Client: My target is the SpoIIAA-like protein from Malonomonas rubra: MNLDLNFDSKRNLMRQILHGACSIPDLASIFKEMRKFNIKPDLRIYTDITDADLKGANYNSVSLLEKHLDEFIDHYLPVRKAIVVESLLEFGIARMYQTLAEKDGFEVQVFKCSDEAYRWLEN

My starting binder is this nanobody: QVQLQESGGGLVQAGGSLRLSCAASGSLSSNAVLGWYRQAPGKQRELVAVIDTTYALYADSVKGRFTISRDNAKNTVYLQMDSLRPEDTAVYYCNAVMLLVGIVDYWGQGTQVTVSS

Structure prediction before any mutation:
Amino acid sequence: MNLDLNFDSKRNLMRQILHGACSIPDLASIFKEMRKFNIKPDLRIYTDITDADLKGANYNSVSLLEKHLDEFIDHYLPVRKAIVVESLLEFGIARMYQTLAEKDGFEVQVFKCSDEAYRWLEN
Amino acid sequence: QVQLQESGGGLVQAGGSLRLSCAASGSLSSNAVLGWYRQAPGKQRELVAVIDTTYALYADSVKGRFTISRDNAKNTVYLQMDSLRPEDTAVYYCNAVMLLVGIVDYWGQGTQVTVSS
């Protein structure tokens, strides 16, 4: 699994950039890596899936991912998550996640432009 | 401002067909992503199909049975639903996402589709 994970502590901003095929089995590894950062409430998440291979993704895989991430998200509410997409497939997967994940205190938004995503996160 | 109005819902027997239409009033960008979502009682809203200028994408549960299409001259999106199953029973919502400076999300009021066994 190829995930570039970076945390900007001044902005309380987590950047996640996905490359290649996304695997579900390493979710514990992802949470372990995220716990290394001094994350505070009012977390901002930038997720770029434009280079991800999503051909195996479906409603069930997105639902499982959402369930695992939701427990993490709850510790840092309120949270904003921007998902950057390019293709219609990426848009569809991001919208599936958005409809499953959004709740009071957790906003999810889909963008085709990184600059727009960062601007939205900074507000 | 864009307003979306769905039509074509109703009661149909399993194995039957329906065609949903969604007309937009106002100005839609030609590169908007249009789509259909559905919500069954007690469930969350789920994506059914989306379309941009080039491609369509379908939820696995409807692939091969439903067809989304778009008529830009009429500002209308359609969902042809064939081989309907009782599990397709839901309120169907039209959606438009404007990909301008920022994302602007428009929803219709929904149309009921009921598939009887």

Where does it sit?

Consultant: On a largely helical patch. With each chain numbered sequentially, binder Val33, Val50, Leu57 and Val97 cover target Leu88, Leu89 and Phe91. Binder Tyr37, Asn95 and Asp105 make polar contacts with target Arg95, while CDR3 reaches target Gln109, Phe111 and Lys112. All structures and outcomes here are computed, not measured. Each variant is compared with the baseline, the best design so far.

Client: Is the binder improved by Gly102→Tyr?

Consultant: It appears not; predicted binding worsens. This CDR3 glycine has no steady contact. Tyrosine only grazes target Glu116 and the pose shifts, so the loop may need glycine's small size or flexibility.

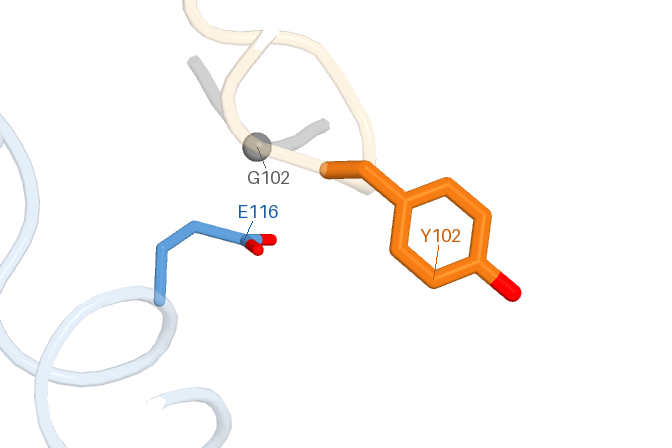
Gly102→Tyr near target Glu116, with the old side chain gray, the new one orange and target residues blue. Only one of the repeated predictions is pictured each time, with dashes for its possible hydrogen bonds; only those that persist from model to model count as bonds in the text.

Client: Is Asp105→Tyr a favorable swap?

Consultant: It is predicted to be neutral, so the baseline stays. The CDR3 salt bridge to target Arg95 gives way to packing against target Leu89, which may offset the loss.

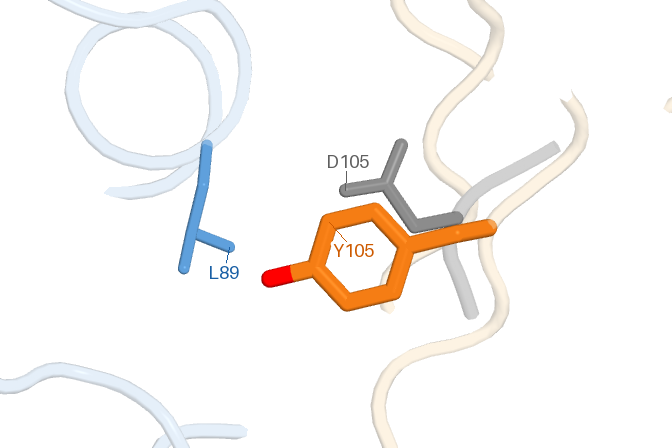
Asp105→Tyr with target Leu89, the old binder overlaid on the new pose.

Client: Does Leu57→Phe tend to improve or spoil binding?

Consultant: It tends to spoil it in the predictions. This CDR2 leucine rests against target Leu88 and Leu89, while the variant has no reliable placement. A rigid ring probably fits that hydrophobic surface less well.

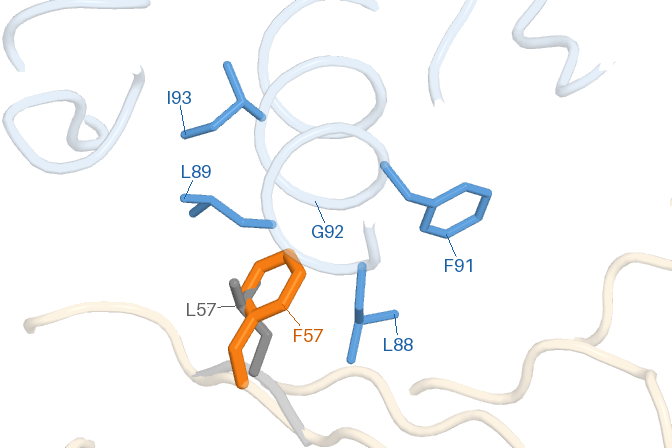
Leu57→Phe overlaid on the baseline pose, near target Leu88, Leu89 and Phe91.

Client: Does Tyr55→Met improve it?

Consultant: It appears not; predicted binding is far worse. The CDR2 tyrosine only brushes target Leu88, yet methionine leaves the pose uncertain. So faint a contact doesn't explain the drop.

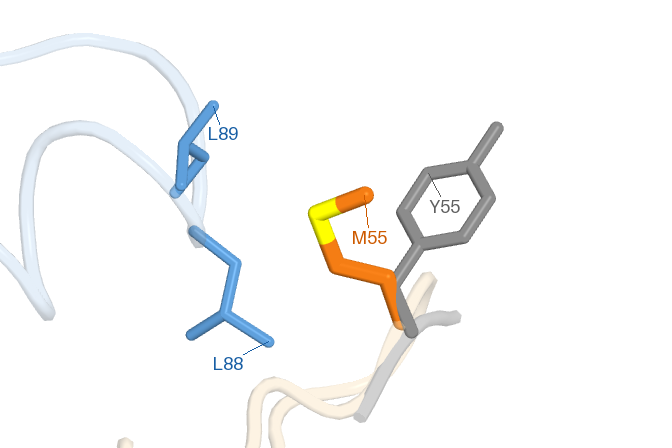
Tyr55→Met overlaid on the baseline pose, near target Leu88 and Leu89.

Client: Would Asp52→Tyr be favorable?

Consultant: No, it is predicted to be highly unfavorable. The CDR2 aspartate lies against target Leu88, and with tyrosine no dependable pose emerges. Aspartate's compact shape or its charge may matter here.

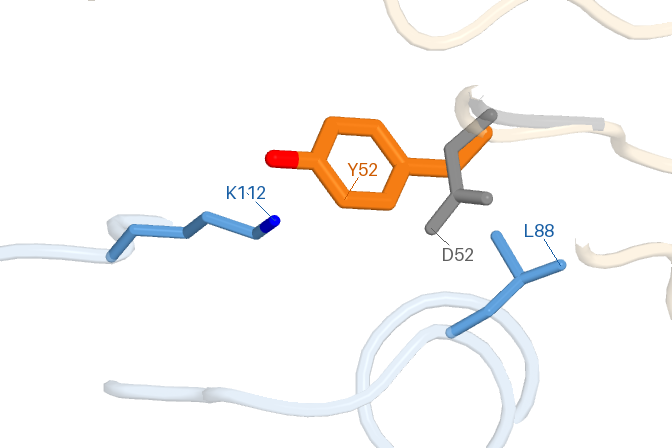
Asp52→Tyr overlaid on the baseline pose, near target Leu88 and Lys112.

Client: Does Ala56→His help or harm?

Consultant: It seems to do neither to predicted binding. Alanine skims target Leu88 and histidine makes no lasting contact, suggesting that this CDR2 position contributes little.

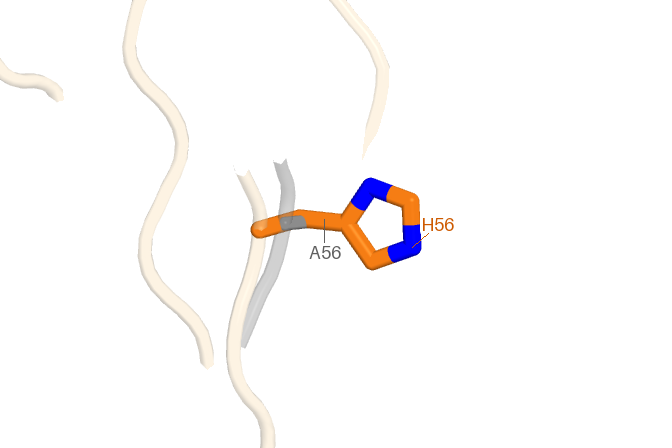
Ala56→His, the old binder overlaid on the new pose, with no target residue close enough to draw.

Client: Is the binder improved by Val33→Lys?

Consultant: It appears not; predicted binding falls sharply. This CDR1 valine sits against target Phe91, and the lysine variant has no convincing pose. A long, charged side chain probably suits that aromatic contact poorly.

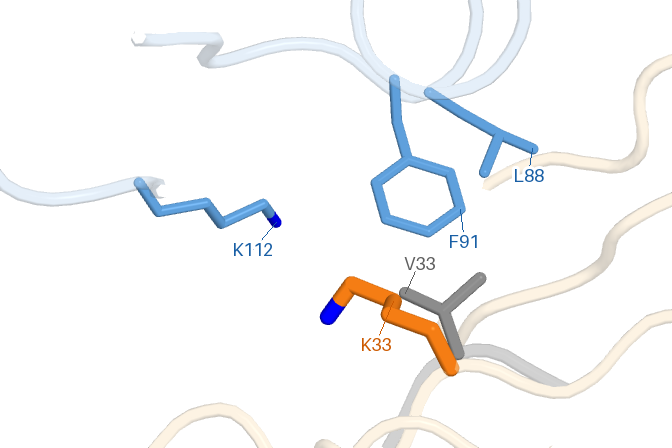
Val33→Lys overlaid on the baseline pose, near target Leu88, Phe91 and Lys112.

Client: Is Ile103→Gln a favorable swap?

Consultant: Yes, it is predicted to be favorable, and it becomes the baseline. In CDR3, isoleucine leans on target Gln109 and Phe111. Glutamine packs against target Gln109 and Val110, and hydrogen-bonds to target Gln98 and the Val110 backbone. The pose shifts, bringing binder Leu99 onto target Phe91. The gain plausibly comes from an amide satisfying polar groups that isoleucine's side chain cannot.

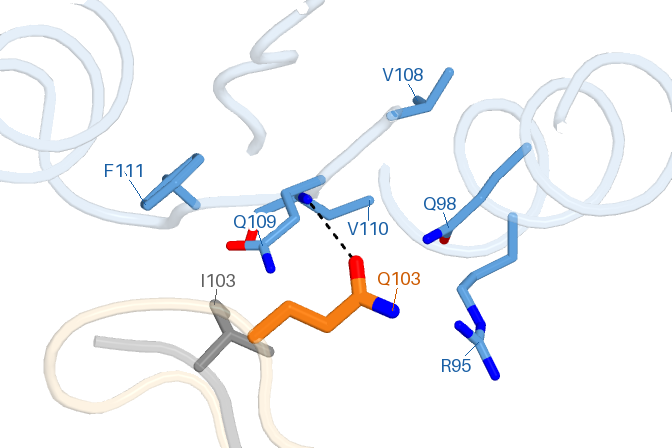
Ile103→Gln among target Gln98, Gln109, Val110 and Phe111.

Client: With Gln103 in place, does Gly102→Trp improve or spoil binding?

Consultant: It tends to spoil predicted binding. Glycine now lightly touches target Gln109, Val110 and Phe111, whereas tryptophan packs against target Phe111 and Trp120. As with tyrosine, the cost of replacing glycine in this loop seems to outweigh any new contact.

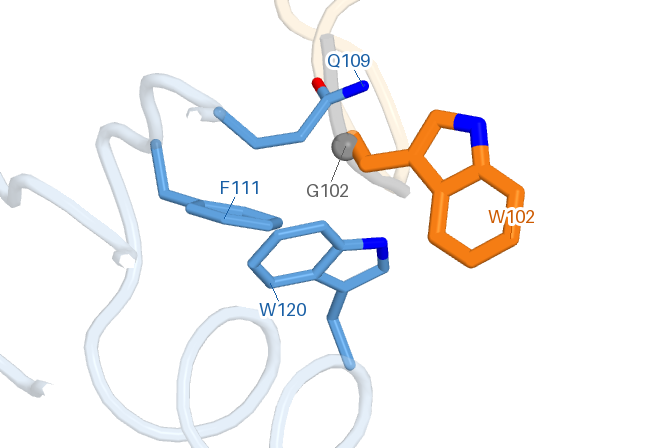
Gly102→Trp beside target Gln109, Phe111 and Trp120.

Client: Does Val97→Ile improve the baseline?

Consultant: It appears not; predicted binding worsens. Isoleucine keeps this CDR3 position's contact with target Phe91 and also meets target Arg95. The extra carbon may crowd the arginine and its polar partners.

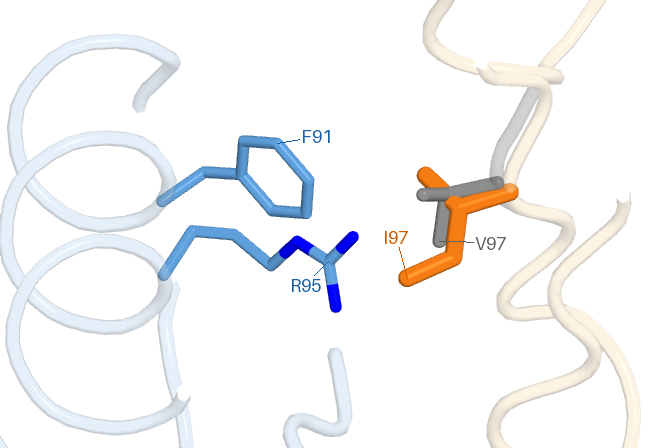
Val97→Ile beside target Phe91 and Arg95.

Client: Would Asp52→Thr be favorable?

Consultant: No, it is predicted to be very unfavorable. Threonine still meets target Leu88, but the binder repositions. Binder Tyr37 gains a hydrogen bond to target Thr99, and binder Leu47 and Tyr55 reach target Tyr59 and Leu89, respectively. However, binder Gln44 loses its hydrogen bond and packing with target Leu100, and binder Val50 leaves target Leu88. With both a small and a large replacement faring badly, aspartate itself may help set the pose.

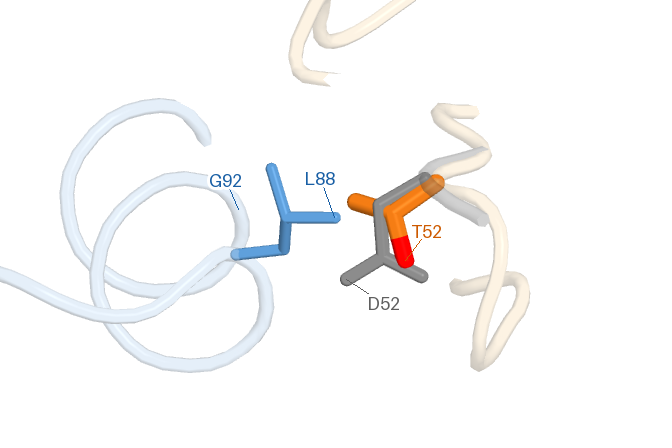
Asp52→Thr near target Leu88 and Gly92, the old binder overlaid on the new pose.

Client: Does Val33→Met help or harm?

Consultant: It is expected to harm binding. Methionine touches target Phe91 just as valine does, so the contacts alone don't explain it. Taken with lysine, it suggests that long, flexible side chains fit poorly here, charged or not.

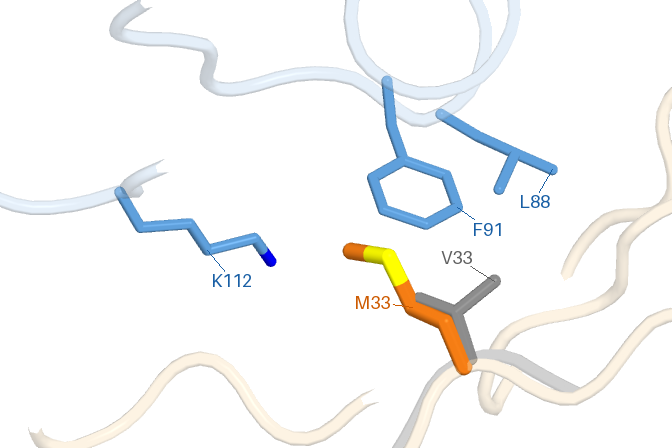
Val33→Met near target Leu88, Phe91 and Lys112.

Client: Is the binder improved by Leu100→Ser?

Consultant: It appears not; predicted binding hardly changes. This CDR3 leucine only grazes target Glu116, and serine has no steady partner, so there is probably little to lose.

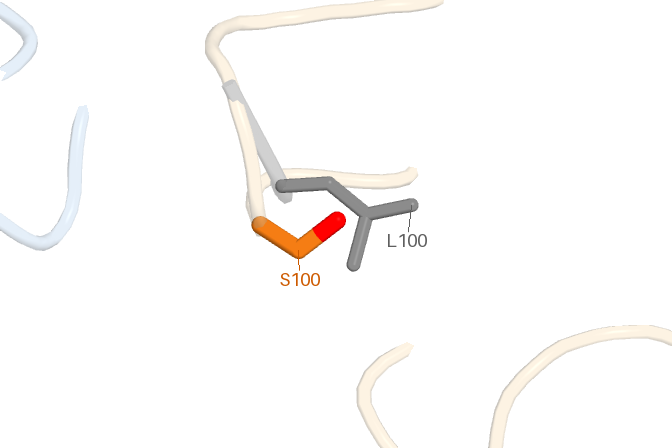
Binder Leu100→Ser, with no target residue close enough to draw.

Client: Is Val101→His favorable?

Consultant: It is predicted to be neither favorable nor harmful. Valine brushes target Phe111 and Glu116, and histidine only the latter. This CDR3 position also seems peripheral.

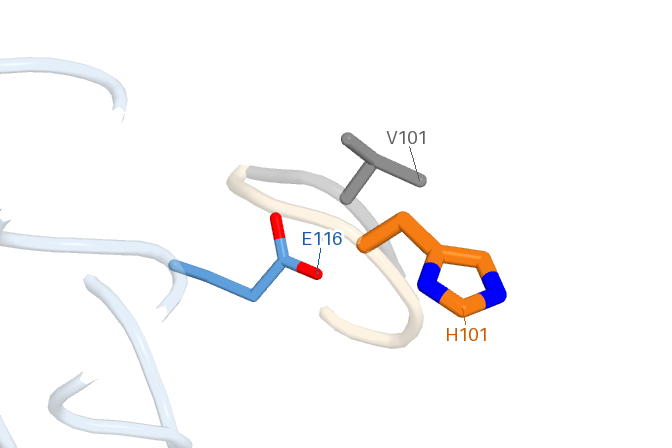
Val101→His near target Glu116.

Client: Does Val50→Phe improve or spoil binding?

Consultant: It is predicted to spoil it badly. The CDR2 valine nestles against target Leu88, while phenylalanine yields no trustworthy pose. There is probably no room for a ring so close to the helix.

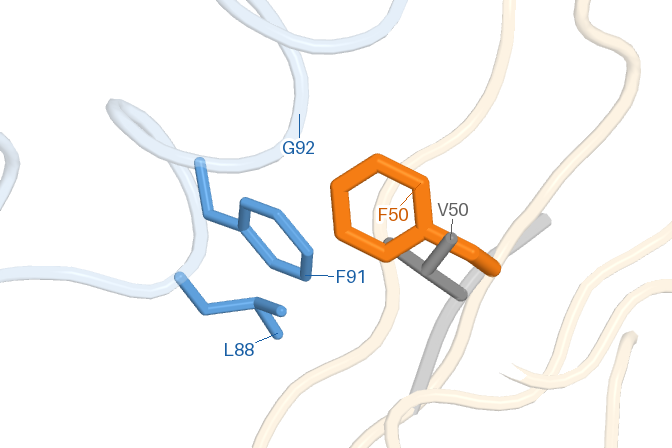
Val50→Phe overlaid on the baseline pose, near target Leu88, Phe91 and Gly92.

Client: Is the binder improved by Tyr55→Glu?

Consultant: It appears so; predicted binding improves, making this the baseline. Where tyrosine only brushes target Leu88, glutamate packs against it, presumably through its methylene groups. Methionine could offer similar packing yet fares far worse, on the earlier baseline, so the carboxylate may matter, although no salt bridge appears.

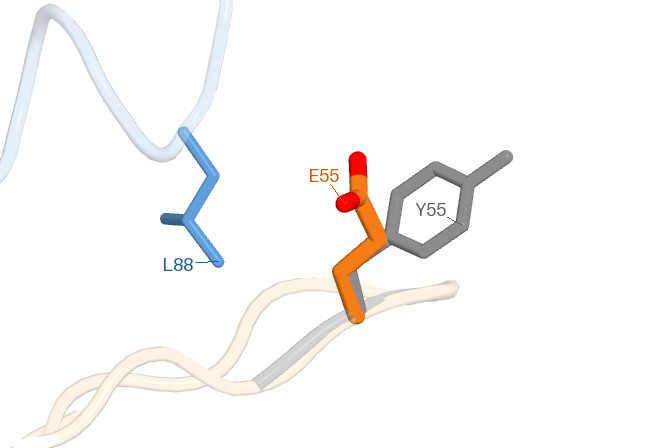
Tyr55→Glu beside target Leu88.

Client: Which design is best overall?

Consultant: The one carrying Tyr55→Glu/Ile103→Gln. It is predicted to bind far better than the start, with moderate confidence in the modelled interface. Its sequence is: QVQLQESGGGLVQAGGSLRLSCAASGSLSSNAVLGWYRQAPGKQRELVAVIDTTEALYADSVKGRFTISRDNAKNTVYLQMDSLRPEDTAVYYCNAVMLLVGQVDYWGQGTQVTVSS

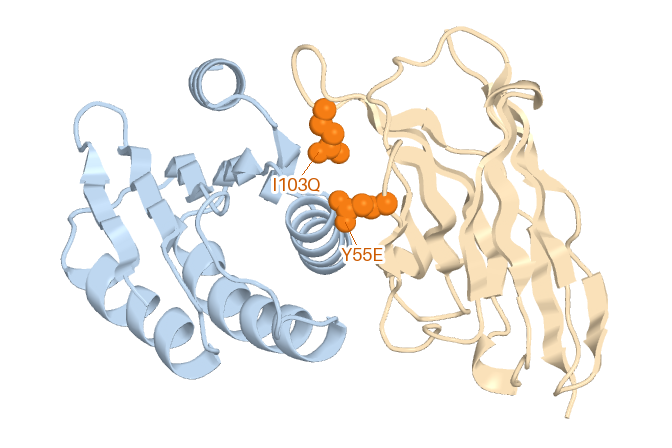
The final complex, target pale blue and binder pale orange, with Tyr55→Glu/Ile103→Gln as orange spheres.

Client: What does this target want from a binder?

Consultant: The predictions favor modestly sized hydrophobic side chains over target Leu88, Leu89 and Phe91: binder Val33, Val50, Leu57 and Val97. Beside target Leu88 they favor binder Asp52 and Glu55. They also favor glutamine at binder position 103, hydrogen-bonding to target Gln98 and the Val110 backbone.

In the final model, binder Tyr37, Asn95 and Asp105 engage target Arg95, though tyrosine at 105 does about as well in the starting design. Framework Gln44 holds target Leu100, and framework Leu47 covers target Gly92 and Met96. Binder positions 56, 100 and 101 tolerate the swaps tried.

The predictions argue against larger side chains at binder positions 33, 50, 57 and 97, aromatics in place of Gly102, methionine at 55 and replacing Asp52.